The target is a nuclear transport factor 2 family protein from Gammaproteobacteria. Its site spans helices, strands and loops, and faces a 66-residue minibinder.

Target sequence: MIRSFFLILLLSLNLSAENNEEALKESLLKFWEARNARDFEKIFFYESKIGAITGSSSGNHFYEDPPPDFESVLDYYSRVESDVTPSNIRIIKLSENVYLTLYYLTGSYTYSSGKVNDEYQARVSNIWLYEDGGFKLYYKNFNNLKKELKPTDIIPYPMD

Starting binder: SKKLSPETKKTIAELRAMTHPLNNQITATTRLLYKQGGESPALKQKIKTLQEMVETLNQMIRELKQ

Folding the sequences together gives this model.
Amino acid sequence: MIRSFFLILLLSLNLSAENNEEALKESLLKFWEARNARDFEKIFFYESKIGAITGSSSGNHFYEDPPPDFESVLDYYSRVESDVTPSNIRIIKLSENVYLTLYYLTGSYTYSSGKVNDEYQARVSNIWLYEDGGFKLYYKNFNNLKKELKPTDIIPYPMD
Amino acid sequence: SKKLSPETKKTIAELRAMTHPLNNQITATTRLLYKQGGESPALKQKIKTLQEMVETLNQMIRELKQ
Repeated sequence: MIRSFFLILLLSLNLSAENNEEALKESLLKFWEARNARDFEKIFFYESKIGAITGSSSGNHFYEDPPPDFESVLDYYSRVESDVTPSNIRIIKLSENVYLTLYYLTGSYTYSSGKVNDEYQARVSNIWLYEDGGFKLYYKNFNNLKKELKPTDIIPYPMD
Repeated sequence: SKKLSPETKKTIAELRAMTHPLNNQITATTRLLYKQGGESPALKQKIKTLQEMVETLNQMIRELKQ
């Protein structure tokens, strides 16, 4: 009796963890799809209600944003045009409601200056918060890669 | 990528020049939709059409980069 109850509970926890990881992967993919499509309503949906911390690939500092509203999201994300794809997504649960995603982002960006990066390659880390029944972005760190990325080039400890 | 001819690079630049005003219209139309309460079917359809046009152009650019 007691052993069967614990086994059922353990199975339930495992199924919930797998569902959360699949839901988070879907959220990550849909966020970038929304970025590429300039679907600002969906972008806003994925922003955490407590704000954000962003480390841009072009700057030396972290930027802290207050809790977003729709106009701030629209103003911020309209400054760039993206056509990028995430790949090699790793998901790490840090706590009950906090997840880390590690992935590569490749494609193209056009900046408000008119500058185009047709060979955009970044190593990206995000912290996602589980808020109001969904995964929301809080931490976004982008590091430029110096060479063309291939799916087989992912190395946990790069030599260079 | 590094091996793109000057002609191919020019074609990509022309396609991007076509996408820029469409992306600006997506932004402007989204602002109008938001100011109107977010419920206009006509504005939602305009945004969707613009997004499809931009995706078509981006697909053409990606194919030229192969």

At one end of the site, the target's Phe40, Phe70 and Leu74 form a hydrophobic patch beside Glu71 and Asp75. Its Arg38, Glu81 and Asp83 occupy the middle, with Ser108, Val116 and Asp118 beyond. All structures and binding outcomes here are computed predictions, not laboratory measurements. Each step makes substitutions in the working design, the best binder so far.

## Step 1: positions 20 and 62

What does H20R+R62N mean for binding?

Prediction: Reduced binding. In the starting binder, His20 on helix 1 hydrogen-bonds to target Glu81, and Arg62 on helix 2 forms a salt bridge with target Asp83. The variant cannot be placed reliably, and neither substitution can be blamed alone. Both are dropped.

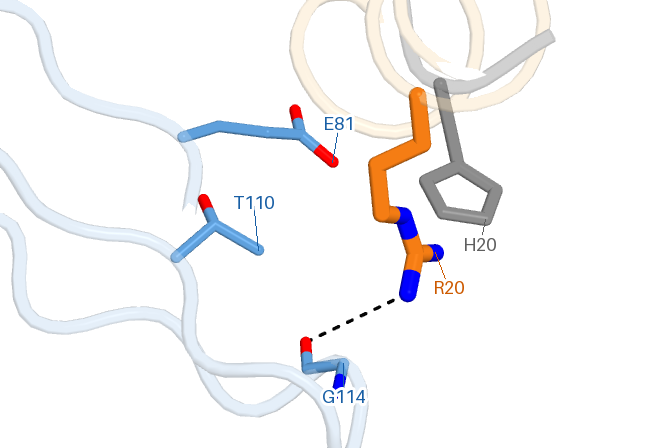
H20R near target Glu81, Thr110 and Gly114, with the old side chain gray, the new one orange and target residues blue. Only one of the repeated predictions is pictured each time, with dashes for its possible hydrogen bonds; the text goes by what most predictions agree on, which may be fewer bonds.

## Step 2: positions 19 and 30

Would you expect T19I+T30S to destabilise the complex?

Prediction: No, it is likely stabilised. Binder residue 19 only grazes target Glu81, before and after. Ser30 keeps Thr30's packing against target Phe40 but leaves Phe70 and Leu74. Binder Ile26, Thr27 and Arg31 gain contacts with target Arg38, Phe40 and Glu71 respectively, perhaps because a smaller residue lets helix 1 settle. Both substitutions are kept.

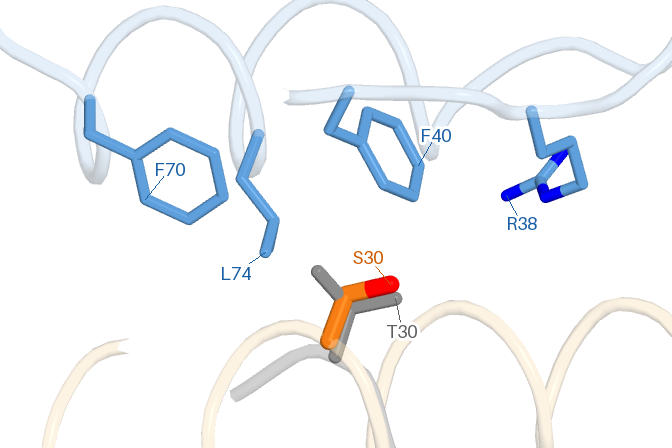
T30S near target Arg38, Phe40, Phe70 and Leu74.

## Step 3: positions 16 and 34

Does R16N+Y34L leave binding unchanged?

Prediction: No, binding goes down sharply. Binder Arg16 lies against target Val116 and pairs with Asp118, while binder Tyr34 rests on target Phe70 and Glu71. Shortening both may loosen the two ends of helix 1, though no dependable pose emerges. The pair is discarded.

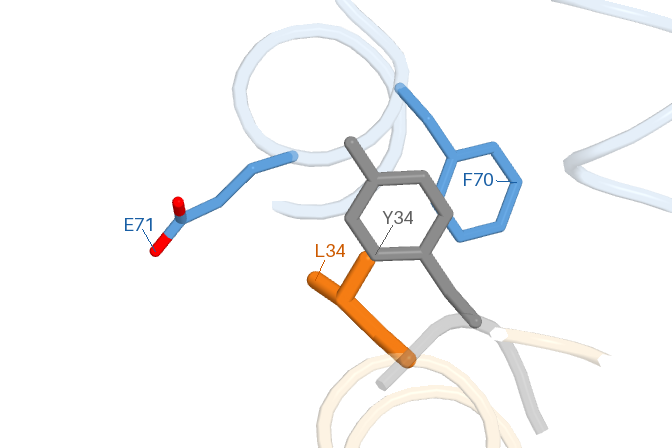
Y34L beside target Phe70 and Glu71.

## Step 4: position 16

Will the target be bound less tightly after R16Y?

Prediction: Yes, far less tightly. Tyr16 trades the salt bridge for hydrogen bonds to target Ser108 and Asp118, packing against these and Val116. However, the binder shifts: its Ile26 leaves target Arg38, and its Thr27 leaves target Phe40 and Leu74. The local gain seems to cost packing elsewhere, and Arg16 stays.

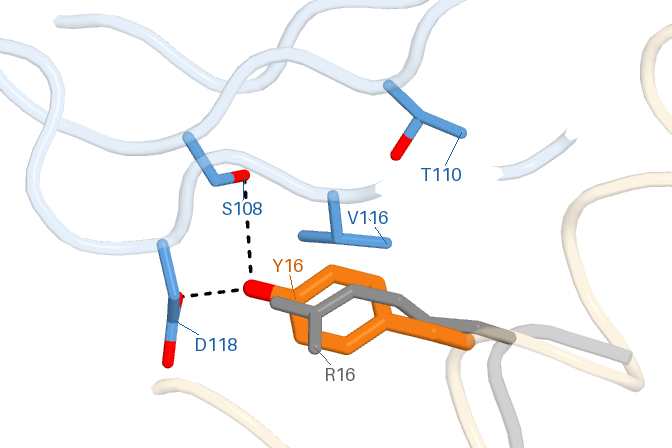
R16Y among target Ser108, Thr110, Val116 and Asp118.

## Step 5: positions 16 and 30

Does R16N+S30M impair binding?

Prediction: Yes, binding is impaired. The binder sits differently, and neither new residue holds a lasting contact. Arg16's grip on target Val116 and Asp118 is gone, as is Ser30's on target Phe40. Neither substitution is kept.

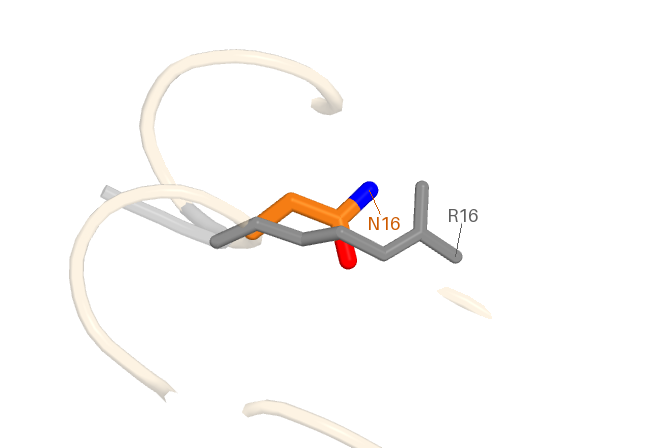
R16N with the old binder laid onto the new pose, and no target residue close enough to draw.

## Step 6: positions 20 and 58

How does H20R+N58R affect binding?

Prediction: Enhanced binding. Binder Arg20 turns histidine's hydrogen bond with target Glu81 into a salt bridge and reaches the backbone of Tyr111 and Ser112. Binder Arg58 still lies against target Asp83 and adds hydrogen bonds to the Asn36 and Ser82 backbone. Long, positive side chains plausibly suit this acidic stretch, which casts suspicion on R62N in step 1. Both substitutions join the working design.

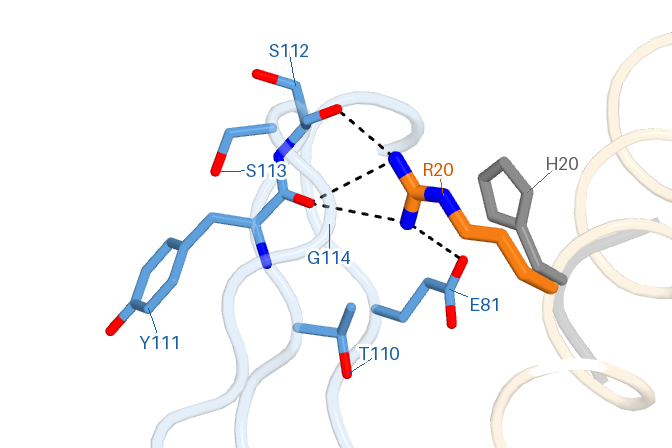
H20R beside target Glu81 and Thr110 through Gly114.

## Step 7: positions 35 and 51

Would you expect K35Y+Q51Y to destabilise the complex?

Prediction: Yes, it is likely destabilised. Binder Tyr35 hydrogen-bonds to target Glu71, which lysine hardly reaches. Binder Tyr51 packs against target Asn36 and Ala37 but loses glutamine's hydrogen bond to the Ala37 backbone, and binder Glu55 nears the like-charged target Asp83. These costs may outweigh the gains; the pair is dropped.

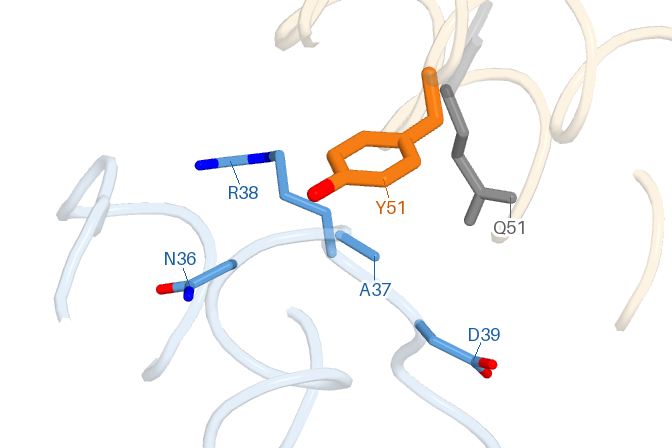
Q51Y beside target Asn36 through Asp39.

## Step 8: positions 23 and 51

Does N23E+Q51V leave binding unchanged?

Prediction: No, binding falls steeply. Binder Asn23 hydrogen-bonds to target Glu81, which glutamate could repel, and valine cannot reproduce Gln51's bond to target Ala37. Without a trustworthy pose, these explanations remain inferences. The working design stands.

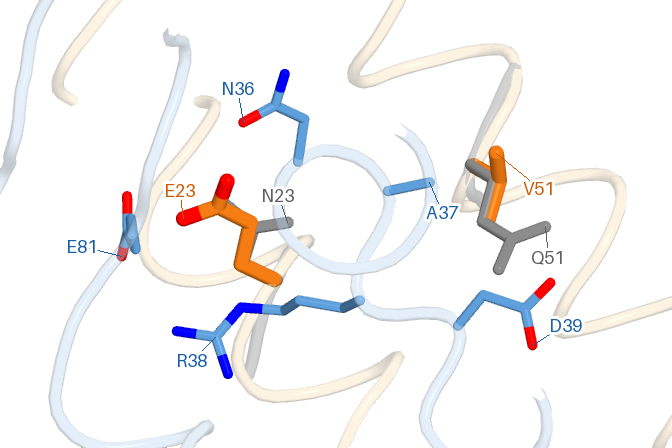
N23E+Q51V laid onto the earlier pose, near target Ala37, Arg38 and Glu81.

## Step 9: positions 20 and 31

Will the target be bound less tightly after R20K+R31L?

Prediction: No, about equally tightly. Binder Lys20 keeps the salt bridge to target Glu81 without arginine's backbone bonds. Leu31 rests against target Glu71, giving up Arg31's salt bridges to Glu71 and Asp75 and its contact with Leu74. These seem dispensable or compensated for, but with no gain the arginines stay.

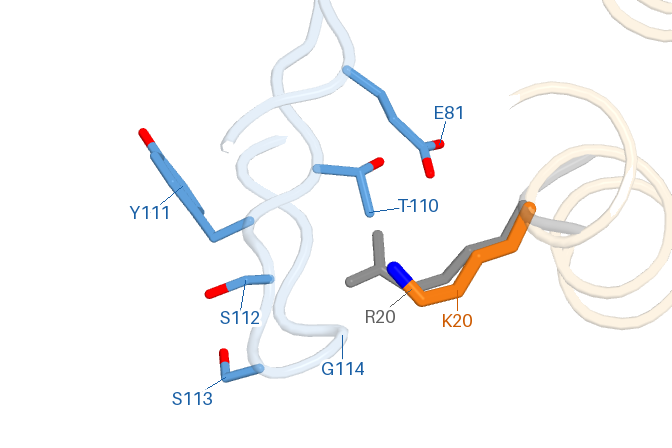
R20K near target Glu81, Tyr111 and Ser112.

## Step 10: positions 20 and 31

Does R20E+R31E impair binding?

Prediction: Yes, severely. Negative charges replace the arginines that pair with target Glu81, Glu71 and Asp75. Repulsion is the likely cause, although the variant finds no reliable placement. It is discarded.

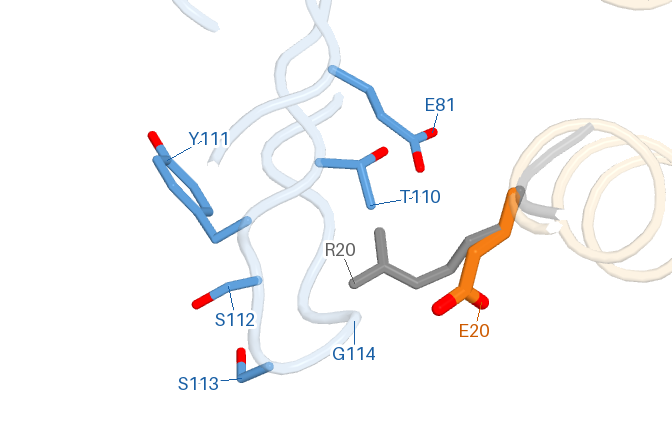
R20E laid onto the earlier pose, near target Glu81, Tyr111 and Ser112.

## Step 11: position 20

What is the consequence of R20V for binding?

Prediction: Reduced binding. Short, uncharged valine loses arginine's links to target Glu81, Tyr111 and Ser112, and binder Asn23 also lets go of Glu81. A new salt bridge from binder Arg58 to that glutamate apparently cannot compensate. Arg20 stays.

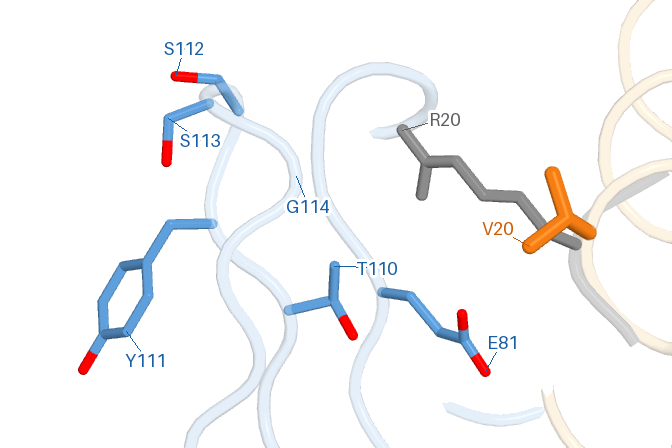
R20V near target Glu81, Tyr111 and Ser112.

## Step 12: positions 20 and 31

Would you expect R20E+R31P to destabilise the complex?

Prediction: Yes, it is likely much less stable. Binder Glu20 makes no lasting contact, and Pro31 touches target Phe70 and Leu74 without arginine's salt bridges. Proline may also distort helix 1, adding to the cost of reversing the charge near target Glu81. Both are dropped.

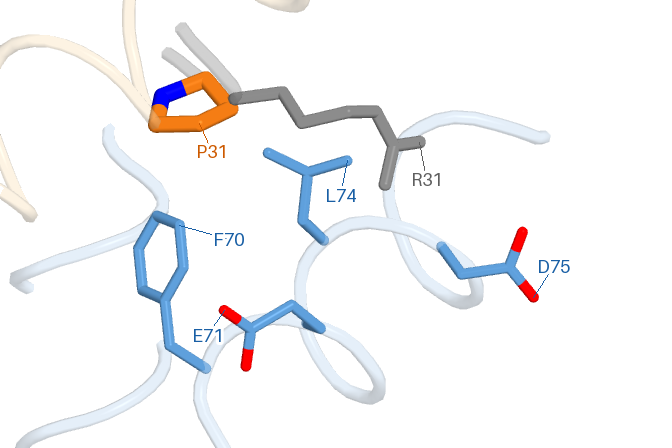
R31P beside target Phe70, Glu71, Leu74 and Asp75.

## Step 13: position 16

Does R16Y leave binding of the current working design unchanged?

Prediction: No, binding goes up. Tyr16 packs against target Ser108, Val116 and Asp118, replacing the Asp118 salt bridge with a hydrogen bond. Binder Asn23 and Lys65 gain backbone-mediated hydrogen bonds with target Arg38 and Asp118 respectively, while Arg20 loses its bond to target Tyr111.

Unlike in step 4, binder Ile26 and Thr27 keep their packing. The backgrounds differ only by H20R+N58R, so that pair may steady the binder enough to accommodate the ring. Tyr16 is kept.

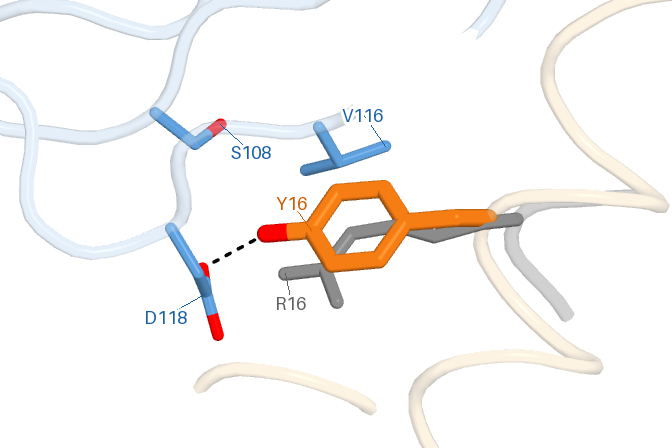
R16Y among target Ser108, Val116 and Asp118.

## Step 14: positions 16 and 27

Will the target be bound less tightly after Y16I+T27R?

Prediction: Yes, far less tightly. Isoleucine lacks Tyr16's ring and its hydrogen bond to target Asp118. Binder Thr27 hydrogen-bonds to target Arg38 amid Phe40, Leu74 and Ser78, where arginine may be too large. No reliable pose is available to check either idea, and neither substitution is kept.

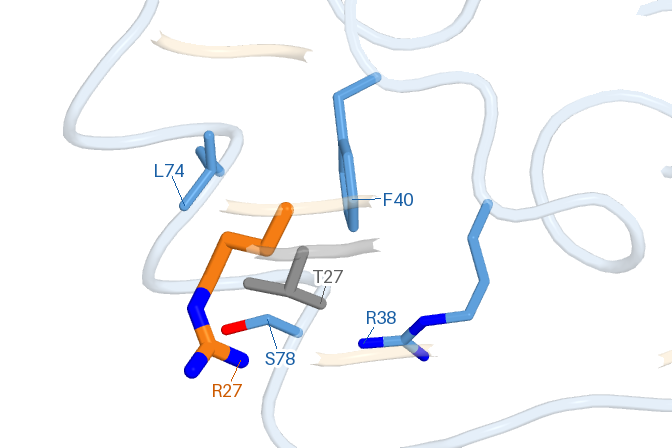
T27R among target Arg38, Phe40, Leu74 and Ser78.

## Step 15: positions 16 and 34

Does Y16R+Y34K impair binding?

Prediction: Yes, binding is impaired. The binder adopts another pose, with neither new residue steadily engaged. Tyr16's packing around target Val116 and Tyr34's on target Phe70 are lost, suggesting that the rings help position helix 1. Both tyrosines stay.

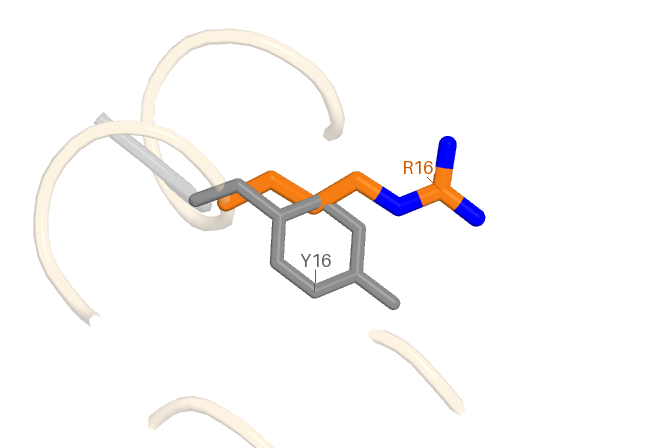
Y16R with the old binder laid onto the new pose, and no target residue near enough to show.

## Step 16: position 23

What does N23D do to binding?

Prediction: It reduces binding. Aspartate keeps asparagine's packing against target Arg38 and Glu81, but replaces a hydrogen-bond donor to Glu81 with a like charge, probably causing repulsion. Binder Tyr16 also loses touch with target Ser108. Asn23 stays.

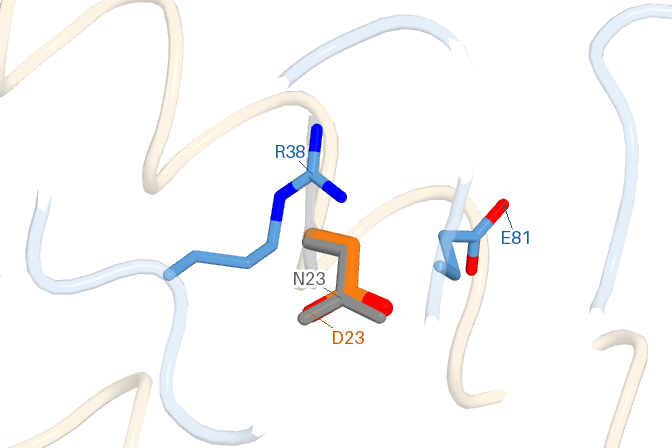
N23D beside target Arg38 and Glu81.

## Step 17: positions 16 and 30

Would you expect Y16R+S30T to destabilise the complex?

Prediction: Yes, it is likely destabilised. Arg16 regains its salt bridge with target Asp118, and Thr30 again reaches target Phe70 and Leu74. Yet the tyrosine's packing goes, binder Thr27 leaves target Phe40 and Leu74, and binder Lys65 loses its bond to the Asp118 backbone. Either reversion could be responsible; neither is kept.

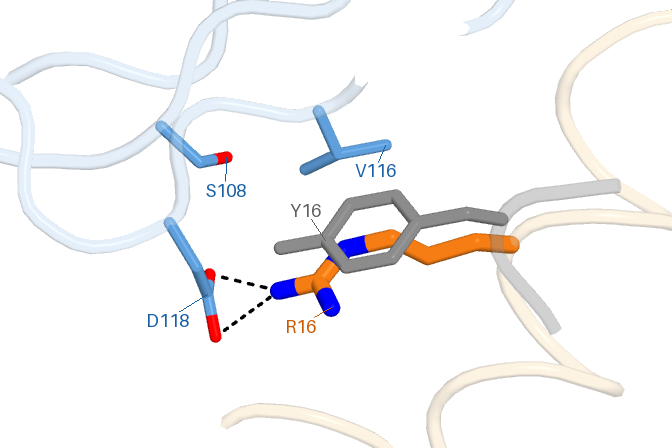
Y16R among target Ser108, Val116 and Asp118.

## Step 18: position 34

Does Y34V leave binding unchanged?

Prediction: No, binding goes down. Valine still touches target Phe70, but binder Thr27 loses its packing against target Phe40 and Leu74. The larger tyrosine may seat the helix better on this patch, and it stays.

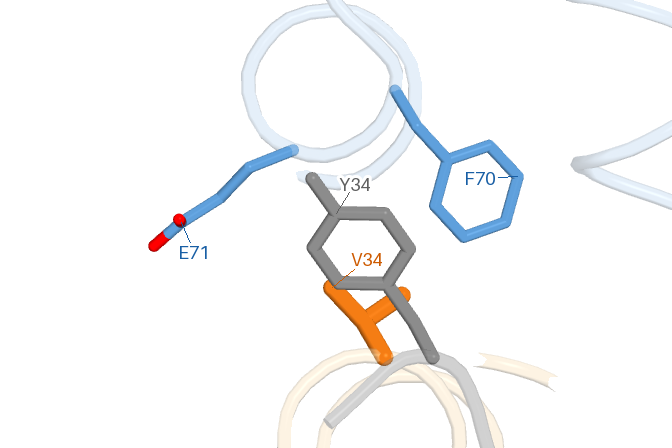
Y34V beside target Phe70 and Glu71.

## Step 19: positions 30 and 31

Will the target be bound less tightly after S30M+R31S?

Prediction: Yes, less tightly. Binder Met30 reaches target Asp39 as well as Phe40, while Ser31 only brushes target Leu74 and loses the salt bridges to Glu71 and Asp75. Since step 9 tolerates leucine at 31, lost size there or added bulk at 30 may matter more than charge. Both are dropped.

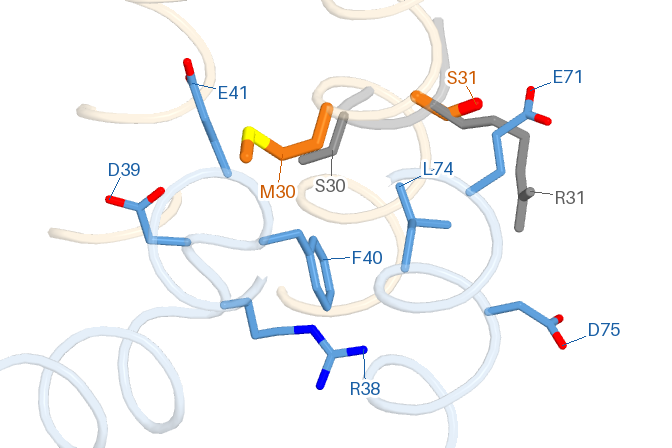
S30M+R31S near target Asp39, Phe40, Glu71, Leu74 and Asp75.

## The resulting design

The best design carries R16Y+T19I+H20R+T30S+N58R. It has a confidently modelled interface and is predicted to bind far better than the start.

Final sequence: SKKLSPETKKTIAELYAMIRPLNNQITATSRLLYKQGGESPALKQKIKTLQEMVETLRQMIRELKQ

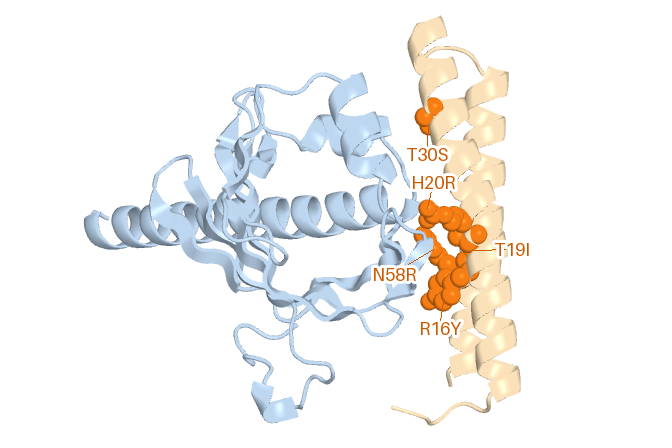
The final complex, with the target pale blue, the binder pale orange and side chains that differ from the start as orange spheres.

## What does this target want from a binder?

Helix 1 carries most of the modelled interface. Opposite target Glu81, the predictions favor a long, positive side chain at binder position 20 and neutral, hydrogen-bonding asparagine at 23. At the hydrophobic patch they favor compact Thr27 and Ser30, with aromatic Tyr34, though serine's gain is seen only alongside Ile19. Position 31 suits arginine and accepts leucine in company with Lys20. Tyrosine is preferred at 16, but only with Arg20 and Arg58 in place.

On helix 2, the favored design uses Gln51 and Arg58 to hydrogen-bond to the target backbone, and Arg62 and Lys65 to pair with target Asp83 and Asp118. None of these is tested alone.

The predictions argue against an acid at binder position 23 and valine at 20 or 34. Paired substitutions also caution against acids at 20 or 31, bulk at 27 or 30, and proline at 31.